# Reading a minibinder against a nucleotidyltransferase, swap by swap

The target is a nucleotidyltransferase family protein from Sphingomonadales.

Target sequence: MDANAALAETLRLLGPRLDAARCSWTVIASAAVALHTGHAAGVGDLDVLLDEAGAAAAFAALGLPLTTGAGTDRFRSRLFGTWHGGPLAVELFAGFELCSSGHWQEVRVEERLEVEFQGVRAYVPSQAELAAMLLRFGREKDRARAAMLSASGRFPSRSGSV

Starting binder: QLTPREYVELVREIFPGFSFREAIKAVMYEFRMAGYSDDEKREGLRVLEEEFGVDESVEDLFRRYN

Predicted starting complex, target first:
């Protein structure tokens, strides 16, 4: 199964279950970039952010135990689970927080877009919010993925004002 | 934590294809999430205007995108 088909099939199986639970959900990180660009090459799993209000029902609908995300010194969540119902593993987070400059801050999506990927509906942050979110994560792979959102695709292509 | 200028320059370097408005959205989103002050937000908008060669009221942009 090619990468685009694997992402689409995973979303086709996941989305109706989350919708039936009445849980707002947003794909983030590398899969969200793929949903914006149309190309899922290199996407190994999905990261899905759940609204906290519906997250317990969503976990129940997916057959997942209500488990706190153990976290690191940089990331934590009130709920975390991994769902294996499709071709790609799906990591689900509710109450997801990032430690930045010594303060824990919620990872929120303020502008949520509906997109279609190979005929399957999904939700992602706007291009600008996704870009900023990936820079906040501060990892090399996240920065490389964020760059695919640029129309030029070059690194670094311009910084004459530096 | 990056200064407003440093963050704007990072956005411009990584996302050279963003329009003025898209860059504003990205910068202001980060500044809201990371707790930057209103003065820092205004400074980020001023740097974006420099980078794009735009002459709009910083206060109007701040009200619209904050």
């Amino acid at each position: 199964m090619d990468a685009n088909a694997a992402l689409a099939e995973t979303l086709r199986l996941l989305g109706p279950r989350l919708d039936a639970a009445r849980c707002s959900w947003t794909v983030i990180a590398s899969a969200a970039v793929a949903l914006h660009t149309g190309h899922a090459a290199g996407v190994g799993d999905l990261d899905v952010l759940l609204d906290e209000a519906g997250a317990a029902a969503a976990f129940a609908a997916l057959g997942l135990p209500l488990t706190t995300g153990a976290g690191t010194d940089r990331f934590r969540s009130r709920l975390f689970g991994t769902w294996h119902g499709g071709p790609l593993a799906v990591e689900l987070f509710a109450g997801f927080e990032l430690c930045s400059s010594g303060h824990w801050q919620e990872v929120r999506v303020e502008e949520r877009l509906e997109v279609e990927f190979q005929g399957v509906r999904a939700y992602v942050p706007s291009q600008a919010e996704l870009a900023a979110m990936l820079l906040r994560f501060g990892r090399e792979k996240d920065r490389a993925r964020a760059a695919m959102l640029s129309a030029s695709g070059r690194f670094p292509s311009r910084s004459g004002s530096v | 934590q990056l200064t407003p200028r440093e963050y704007v320059e990072l956005v411009r370097e990584i996302f050279p294809g963003f329009s003025f408005r898209e860059a504003i959205k990205a910068v202001m989103y980060e500044f809201r999430m990371a707790g930057y002050s209103d003065d820092e937000k205004r400074e980020g908008l001023r740097v974006l205007e420099e980078e794009f060669g735009v002459d709009e009221s910083v206060e109007d942009l701040f009200r619209r995108y904050n």

All structures and binding outcomes here are predictions from modeled complexes, not measurements.

## Step 1: A26V/E30P

Q: How does A26V/E30P rate as a change to the starting binder?

A: Very harmful to predicted binding. In the binder's second helix, Ala26 rests on target Ala128 and Glu30 forms a salt bridge with target Arg136. Afterward, no reliable bound arrangement emerges. Proline removes the charge and tends to break helices, making it the likelier culprit.

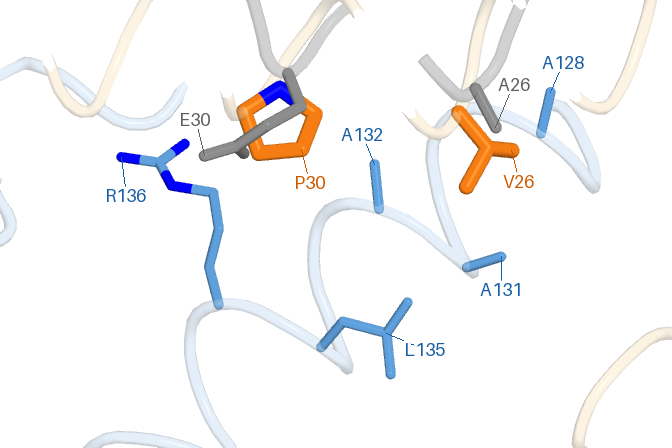
A26V/E30P near target Ala128 and Arg136, with old side chains gray, new ones orange and target residues blue. Each close-up shows one of several predicted models, with close polar atoms joined by dashes; the text follows the consensus of the predictions, so the two can differ.

## Step 2: F15A/E51L

Q: Is the binder improved by F15A/E51L?

A: It appears not; predicted binding is about the same. The binder's loop residue Phe15 lies against target Ala131 and Leu135, whereas alanine only grazes target Ser150. The binder shifts and its Phe18 gains contact with Ser150, perhaps compensating. Position 51 stays off the interface.

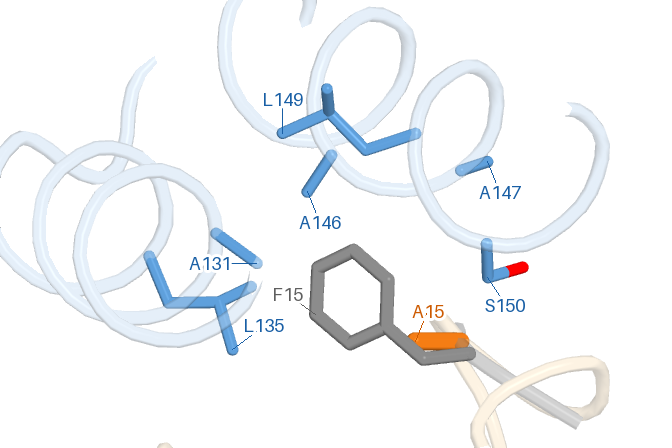
F15A beside target Ala131, Leu135 and Ser150.

## Step 3: Q1H/R12D

Q: Will the target be bound less tightly after Q1H/R12D?

A: Yes, less tightly, the model predicts. The binder's first residue loses a faint touch on target Ser101, and position 12, in the first helix, has no lasting target contact either way. These contacts do little to explain the loss.

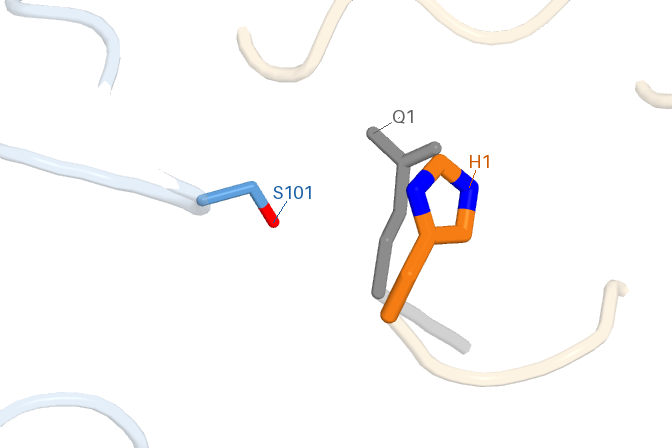
Q1H near target Ser101.

## Step 4: A26I

Q: Good or bad for binding: A26I?

A: Good, by prediction, and this becomes the running best. Alanine reaches only target Ala128, while isoleucine also covers Ala131 and Ala132. Their small side chains plausibly leave room for a larger nonpolar partner. The binder's Phe15 and Phe18 also gain contact with target Ser150, though Phe18 leaves Ala131.

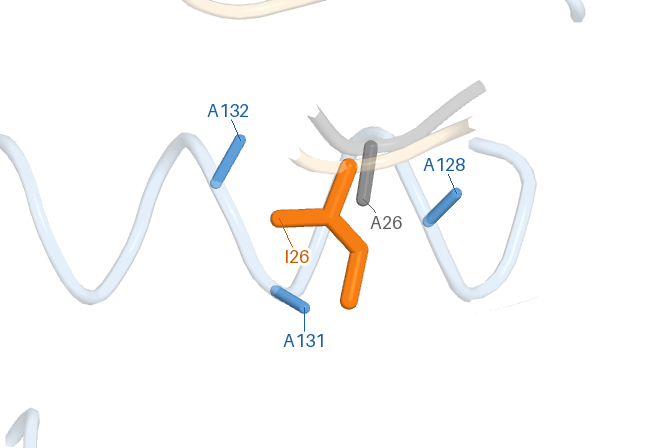
A26I facing target Ala128, Ala131 and Ala132.

## Step 5: L10Q/A34S

Q: Would the binder bind better or worse after L10Q/A34S?

A: Worse, according to the model. Leu10, in the binder's first helix, sits against target Leu135, which polar glutamine only brushes. Position 34 skims target Gln105 and Arg136 as either alanine or serine. Lost nonpolar packing may contribute, but the two swaps cannot be separated.

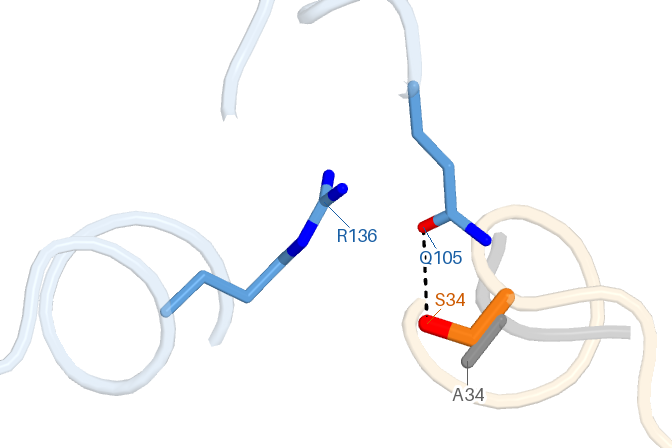
A34S near target Gln105 and Arg136.

## Step 6: R21L/Y65R

Q: Does R21L/Y65R make the association less stable?

A: Yes, it is computed to be much less stable. The binder's position 21 loses a glancing touch on target Val162, and position 65, in the last helix, has no regular target partner. Binder Tyr29 also slips off target Glu110. So large a drop has no clear explanation in these contacts.

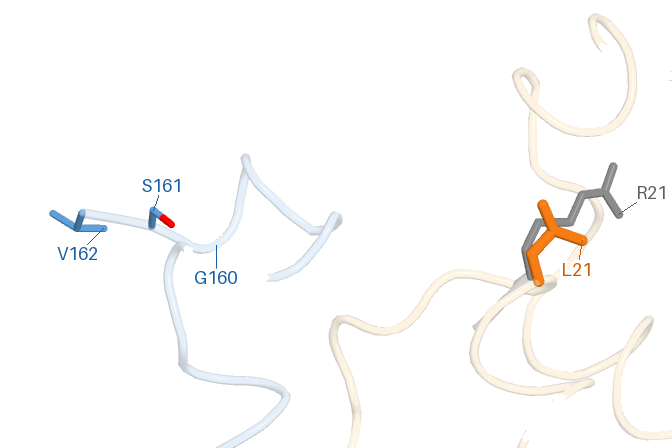
R21L near target Val162.

## Step 7: Q1Y/F15L

Q: How does Q1Y/F15L rate for binding?

A: Neutral, the prediction suggests. Binder Tyr1 gains a backbone hydrogen bond to target Ser101. Leu15 gives up target Ala131 but keeps Leu135, Ala146 and Ser150, adding a backbone hydrogen bond to the last. Binder Tyr7 and Tyr29 lose some packing, so gains and losses may cancel.

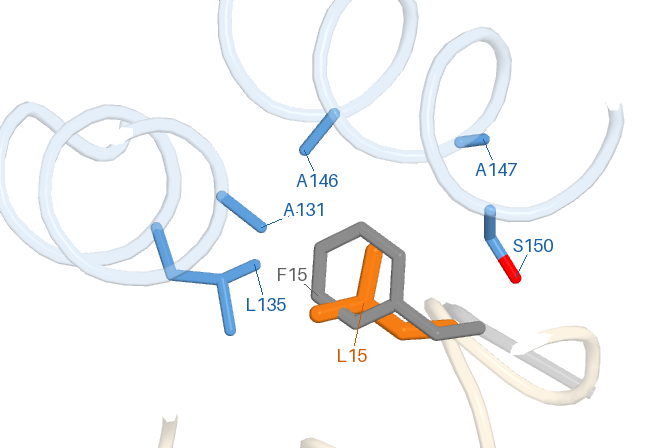
F15L among target Leu135, Ala146 and Ser150.

## Step 8: I14M/R21A

Q: Is the binder improved by I14M/R21A?

A: It appears not; modeled binding hardly changes. At position 14 in the binder's first helix, methionine meets target Leu135 and Arg143 just as isoleucine does. Ala21 drops the faint touch on target Val162, suggesting that this contact is dispensable.

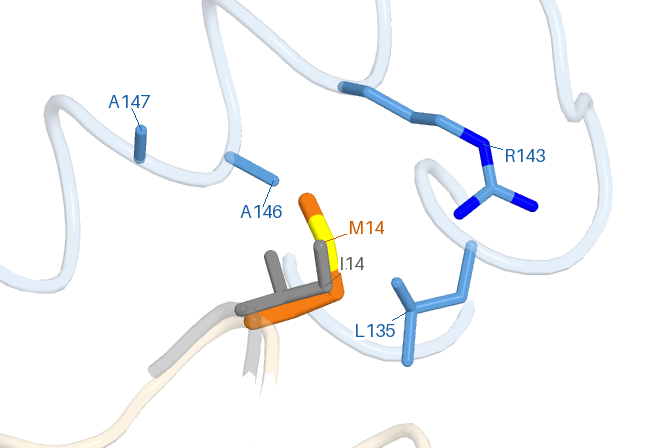
I14M against target Leu135 and Arg143.

## Step 9: K25F/R64G

Q: Will the target be bound less tightly after K25F/R64G?

A: Yes, far less tightly by prediction, and the binder finds no dependable placement. Its Lys25 only brushes target Ala128 in the running best, but pairs with target Glu111 in the starting design. Phenylalanine may suit that acidic neighborhood poorly. Glycine at 64, away from the target, could also loosen the binder's last helix.

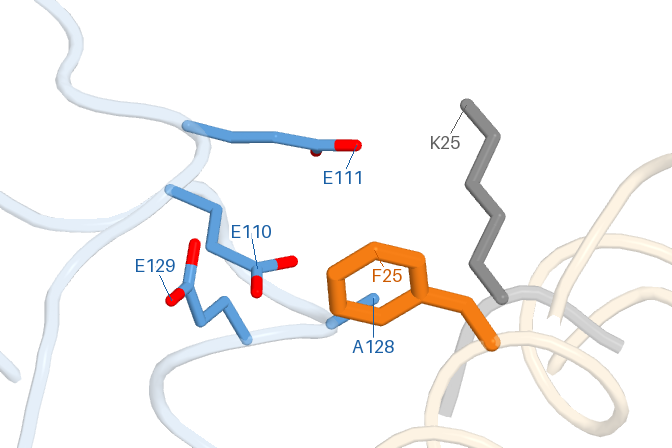
K25F near target Glu110, Glu111 and Ala128.

## Step 10: F18R/R32K

Q: Good or bad for binding: F18R/R32K?

A: Very bad, the model says. The binder's loop residue Phe18 lies against target Gln127, Leu149 and Ser150; arginine replaces that packing with a hydrogen bond to Gln127. In the second helix, Lys32 keeps the charge of Arg32 but loses its salt bridge to target Glu110, perhaps through shorter reach. Either loss could matter.

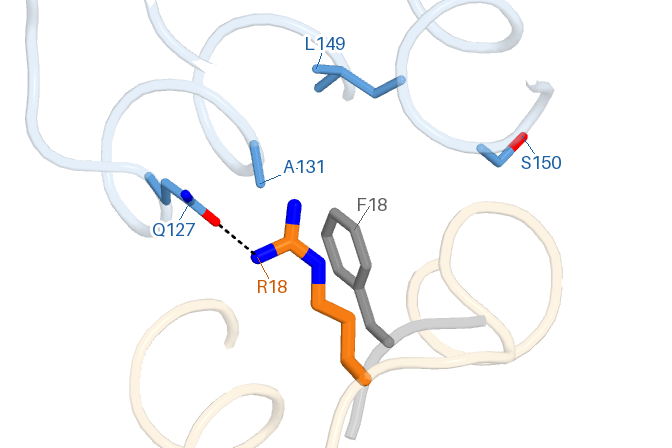
F18R beside target Gln127, Leu149 and Ser150.

## Step 11: E30Q

Q: Would the binder bind better or worse after E30Q?

A: Far worse, as computed. Glutamine has nearly the shape of glutamate and still lies against target Arg136, but the salt bridge is gone. Because this swap comes alone, it points strongly to the negative charge at binder position 30.

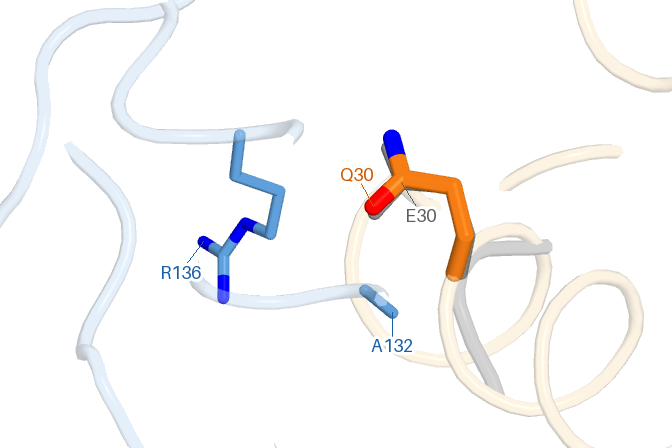
E30Q opposite target Arg136.

## Step 12: F15W/R21M

Q: Does F15W/R21M make the association less stable?

A: Yes, predicted stability falls sharply. Binder Trp15 keeps the phenylalanine's contacts with target Ala131, Leu135, Ala146 and Ser150, and adds a hydrogen bond to the Ala146 backbone. Met21 loses the light touch on target Val162. The contacts leave the drop unexplained, though the larger ring may be hard to accommodate.

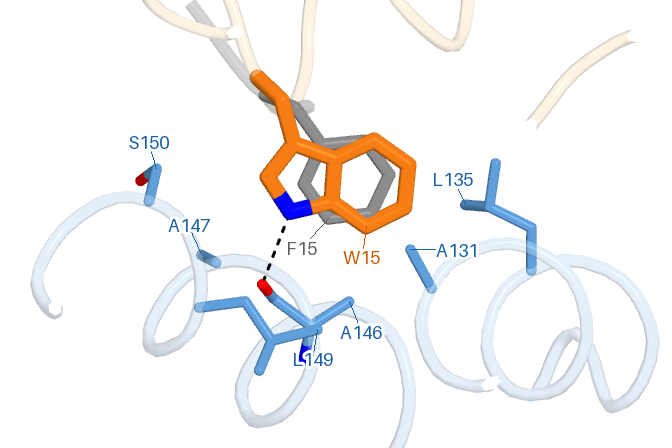
F15W among target Ala131, Leu135, Ala146 and Ser150.

## Step 13: F15V/E51K

Q: How does F15V/E51K rate for binding?

A: Highly beneficial in the model, giving a new running best. Binder Val15 leaves target Ala131 and Leu135, keeps Ala146 and Ser150, and forms a backbone hydrogen bond to Ser150. Binder Phe18 regains Ala131. A compact side chain may seat the loop well, but leucine makes that bond in step 7 with no net gain. Lys51 has no steady target contact, yet its reversed charge could share the credit.

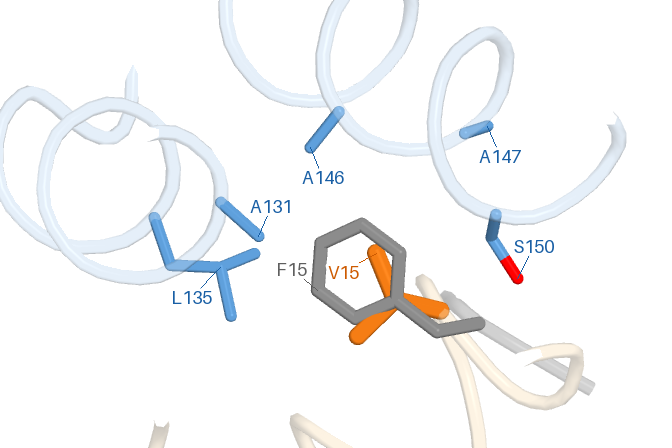
F15V beside target Ala146 and Ser150.

## Step 14: V15H

Q: Is the binder improved by V15H?

A: It appears not; predicted binding worsens greatly. The valine's fit against target Ala146 and Ser150 gives way to a complex that cannot be modeled reliably. Since phenylalanine is tolerated here, histidine's polarity seems a likelier problem on this largely nonpolar patch than its ring alone.

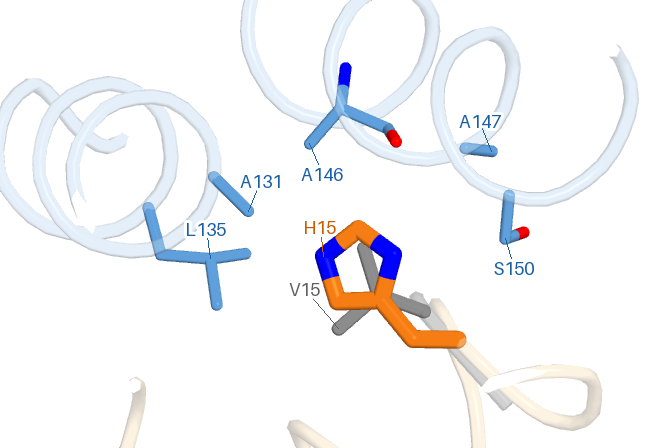
V15H near target Ala146 and Ser150.

## Step 15: L10Q/I14L

Q: Will the target be bound less tightly after L10Q/I14L?

A: No, about equally tightly, by prediction. Binder Leu14 preserves the isoleucine's contacts with target Leu135 and Arg143. Leu10 only skims Arg143 in this running best, so glutamine has little packing to lose, which may explain the contrast with step 5.

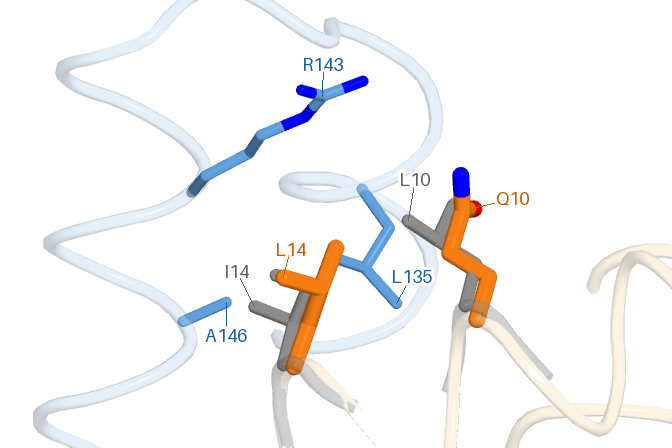
L10Q/I14L near target Leu135 and Arg143.

## Step 16: F18T/Y29W

Q: Good or bad for binding: F18T/Y29W?

A: Very bad, as modeled. Binder Thr18 abandons target Gln127, Ala131, Leu149 and Ser150 for Phe155. In the second helix, Trp29 spreads onto target Glu110 and Met133 and hydrogen-bonds to Glu129, but forfeits the tyrosine's bond to the target Arg108 backbone. The new contacts apparently cannot replace the old, though neither swap is tested alone.

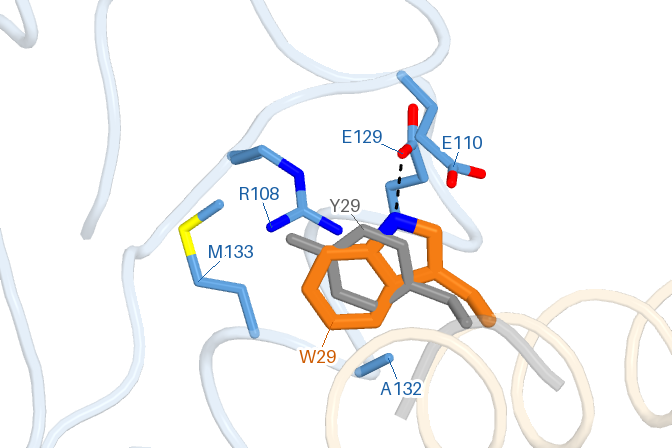
Y29W among target Arg108, Glu110, Glu129 and Met133.

## Step 17: A23S/I26A

Q: Would the binder bind better or worse after A23S/I26A?

A: Better, the model predicts, and this becomes the running best. Ser23, in the second helix, stays clear of the target, and Ala26 again reaches only target Ala128. However, binder Leu10 regains target Leu135, and binder Ile14 adds target Ala146 and Ala147, while the loop sheds some packing. Isoleucine helps in step 4, so the preferred size at 26 may depend on its surroundings, or Ser23 may supply the gain.

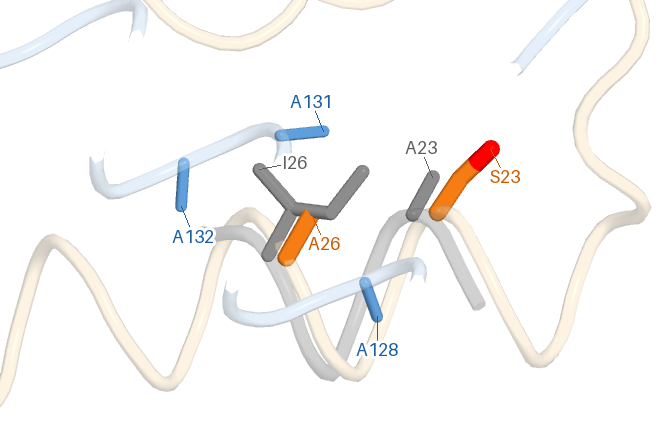
A23S/I26A with target Ala128, Ala131 and Ala132.

## Step 18: P16V

Q: Does P16V make the association less stable?

A: Yes, it is expected to be less stable. Either residue merely grazes target Ser150, but binder Lys25 loses its salt bridge to target Glu111. Proline's rigidity may help hold the binder's loop, and the helix after it, in position.

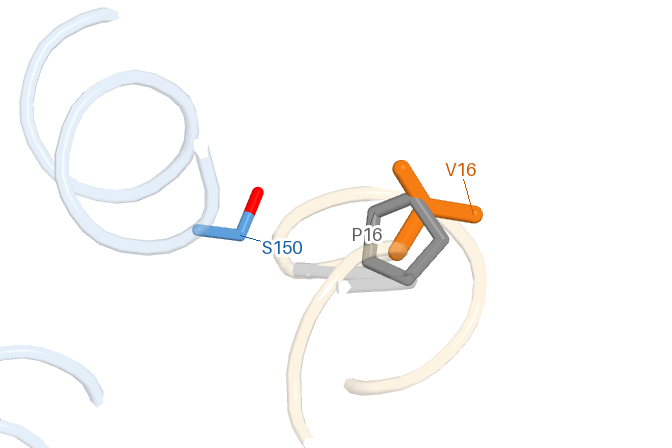
P16V near target Ser150.

## Step 19: G17I

Q: How does G17I rate for binding?

A: Very harmful, by prediction. The binder's Gly17 makes a backbone hydrogen bond to target Ser150; isoleucine instead presses against Ser150 and Gly153. Binder Val15 and Phe18 lose packing, and the Lys25 salt bridge breaks. The loop probably needs glycine's small size or backbone freedom.

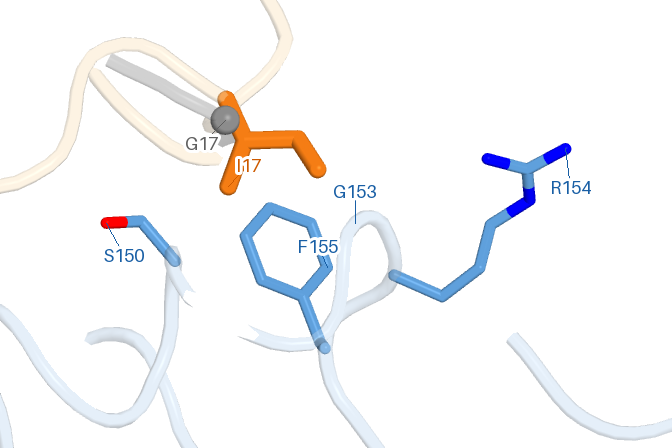
G17I beside target Ser150 and Gly153.

## What this target wants

The best design overall comes from step 17. It carries F15V/A23S/E51K relative to the start and is predicted to bind far better, with a confidently modeled interface.

Final binder: QLTPREYVELVREIVPGFSFRESIKAVMYEFRMAGYSDDEKREGLRVLEEKFGVDESVEDLFRRYN

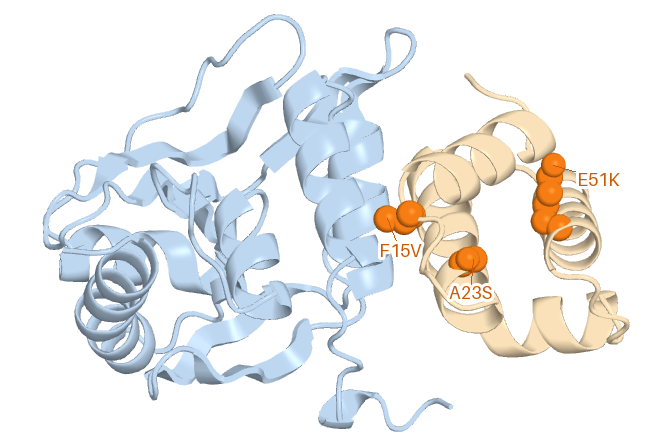
The final complex, with the target pale blue, the binder pale orange and side chains that differ from the start as orange spheres.

On the binder's second helix, the predictions favor a negative charge at 30 facing target Arg136, where even glutamine is costly. They also support keeping Lys25 for target Glu111, Arg32 for target Glu110 and Tyr29 for the target Arg108 backbone, although these are changed only in pairs. Binder Met33 lies across target Arg108, Glu110 and Arg136. Position 26 suits alanine or isoleucine over target Ala128, depending on context.

On the first helix and loop, they favor mostly nonpolar side chains. Isoleucine, leucine or methionine at 14 covers target Leu135, with Leu10 a less essential partner. Val15 sits by target Ser150, Pro16 and Gly17 appear to shape the loop, and Phe18 spans target Gln127, Ala128, Ala131 and Leu149.

The predictions argue against histidine at 15, valine at 16 and bulk at 17 and, less directly, against tryptophan at 15, polar replacements for Phe18 and proline in the second helix. Added contacts alone are a poor guide to better predicted binding.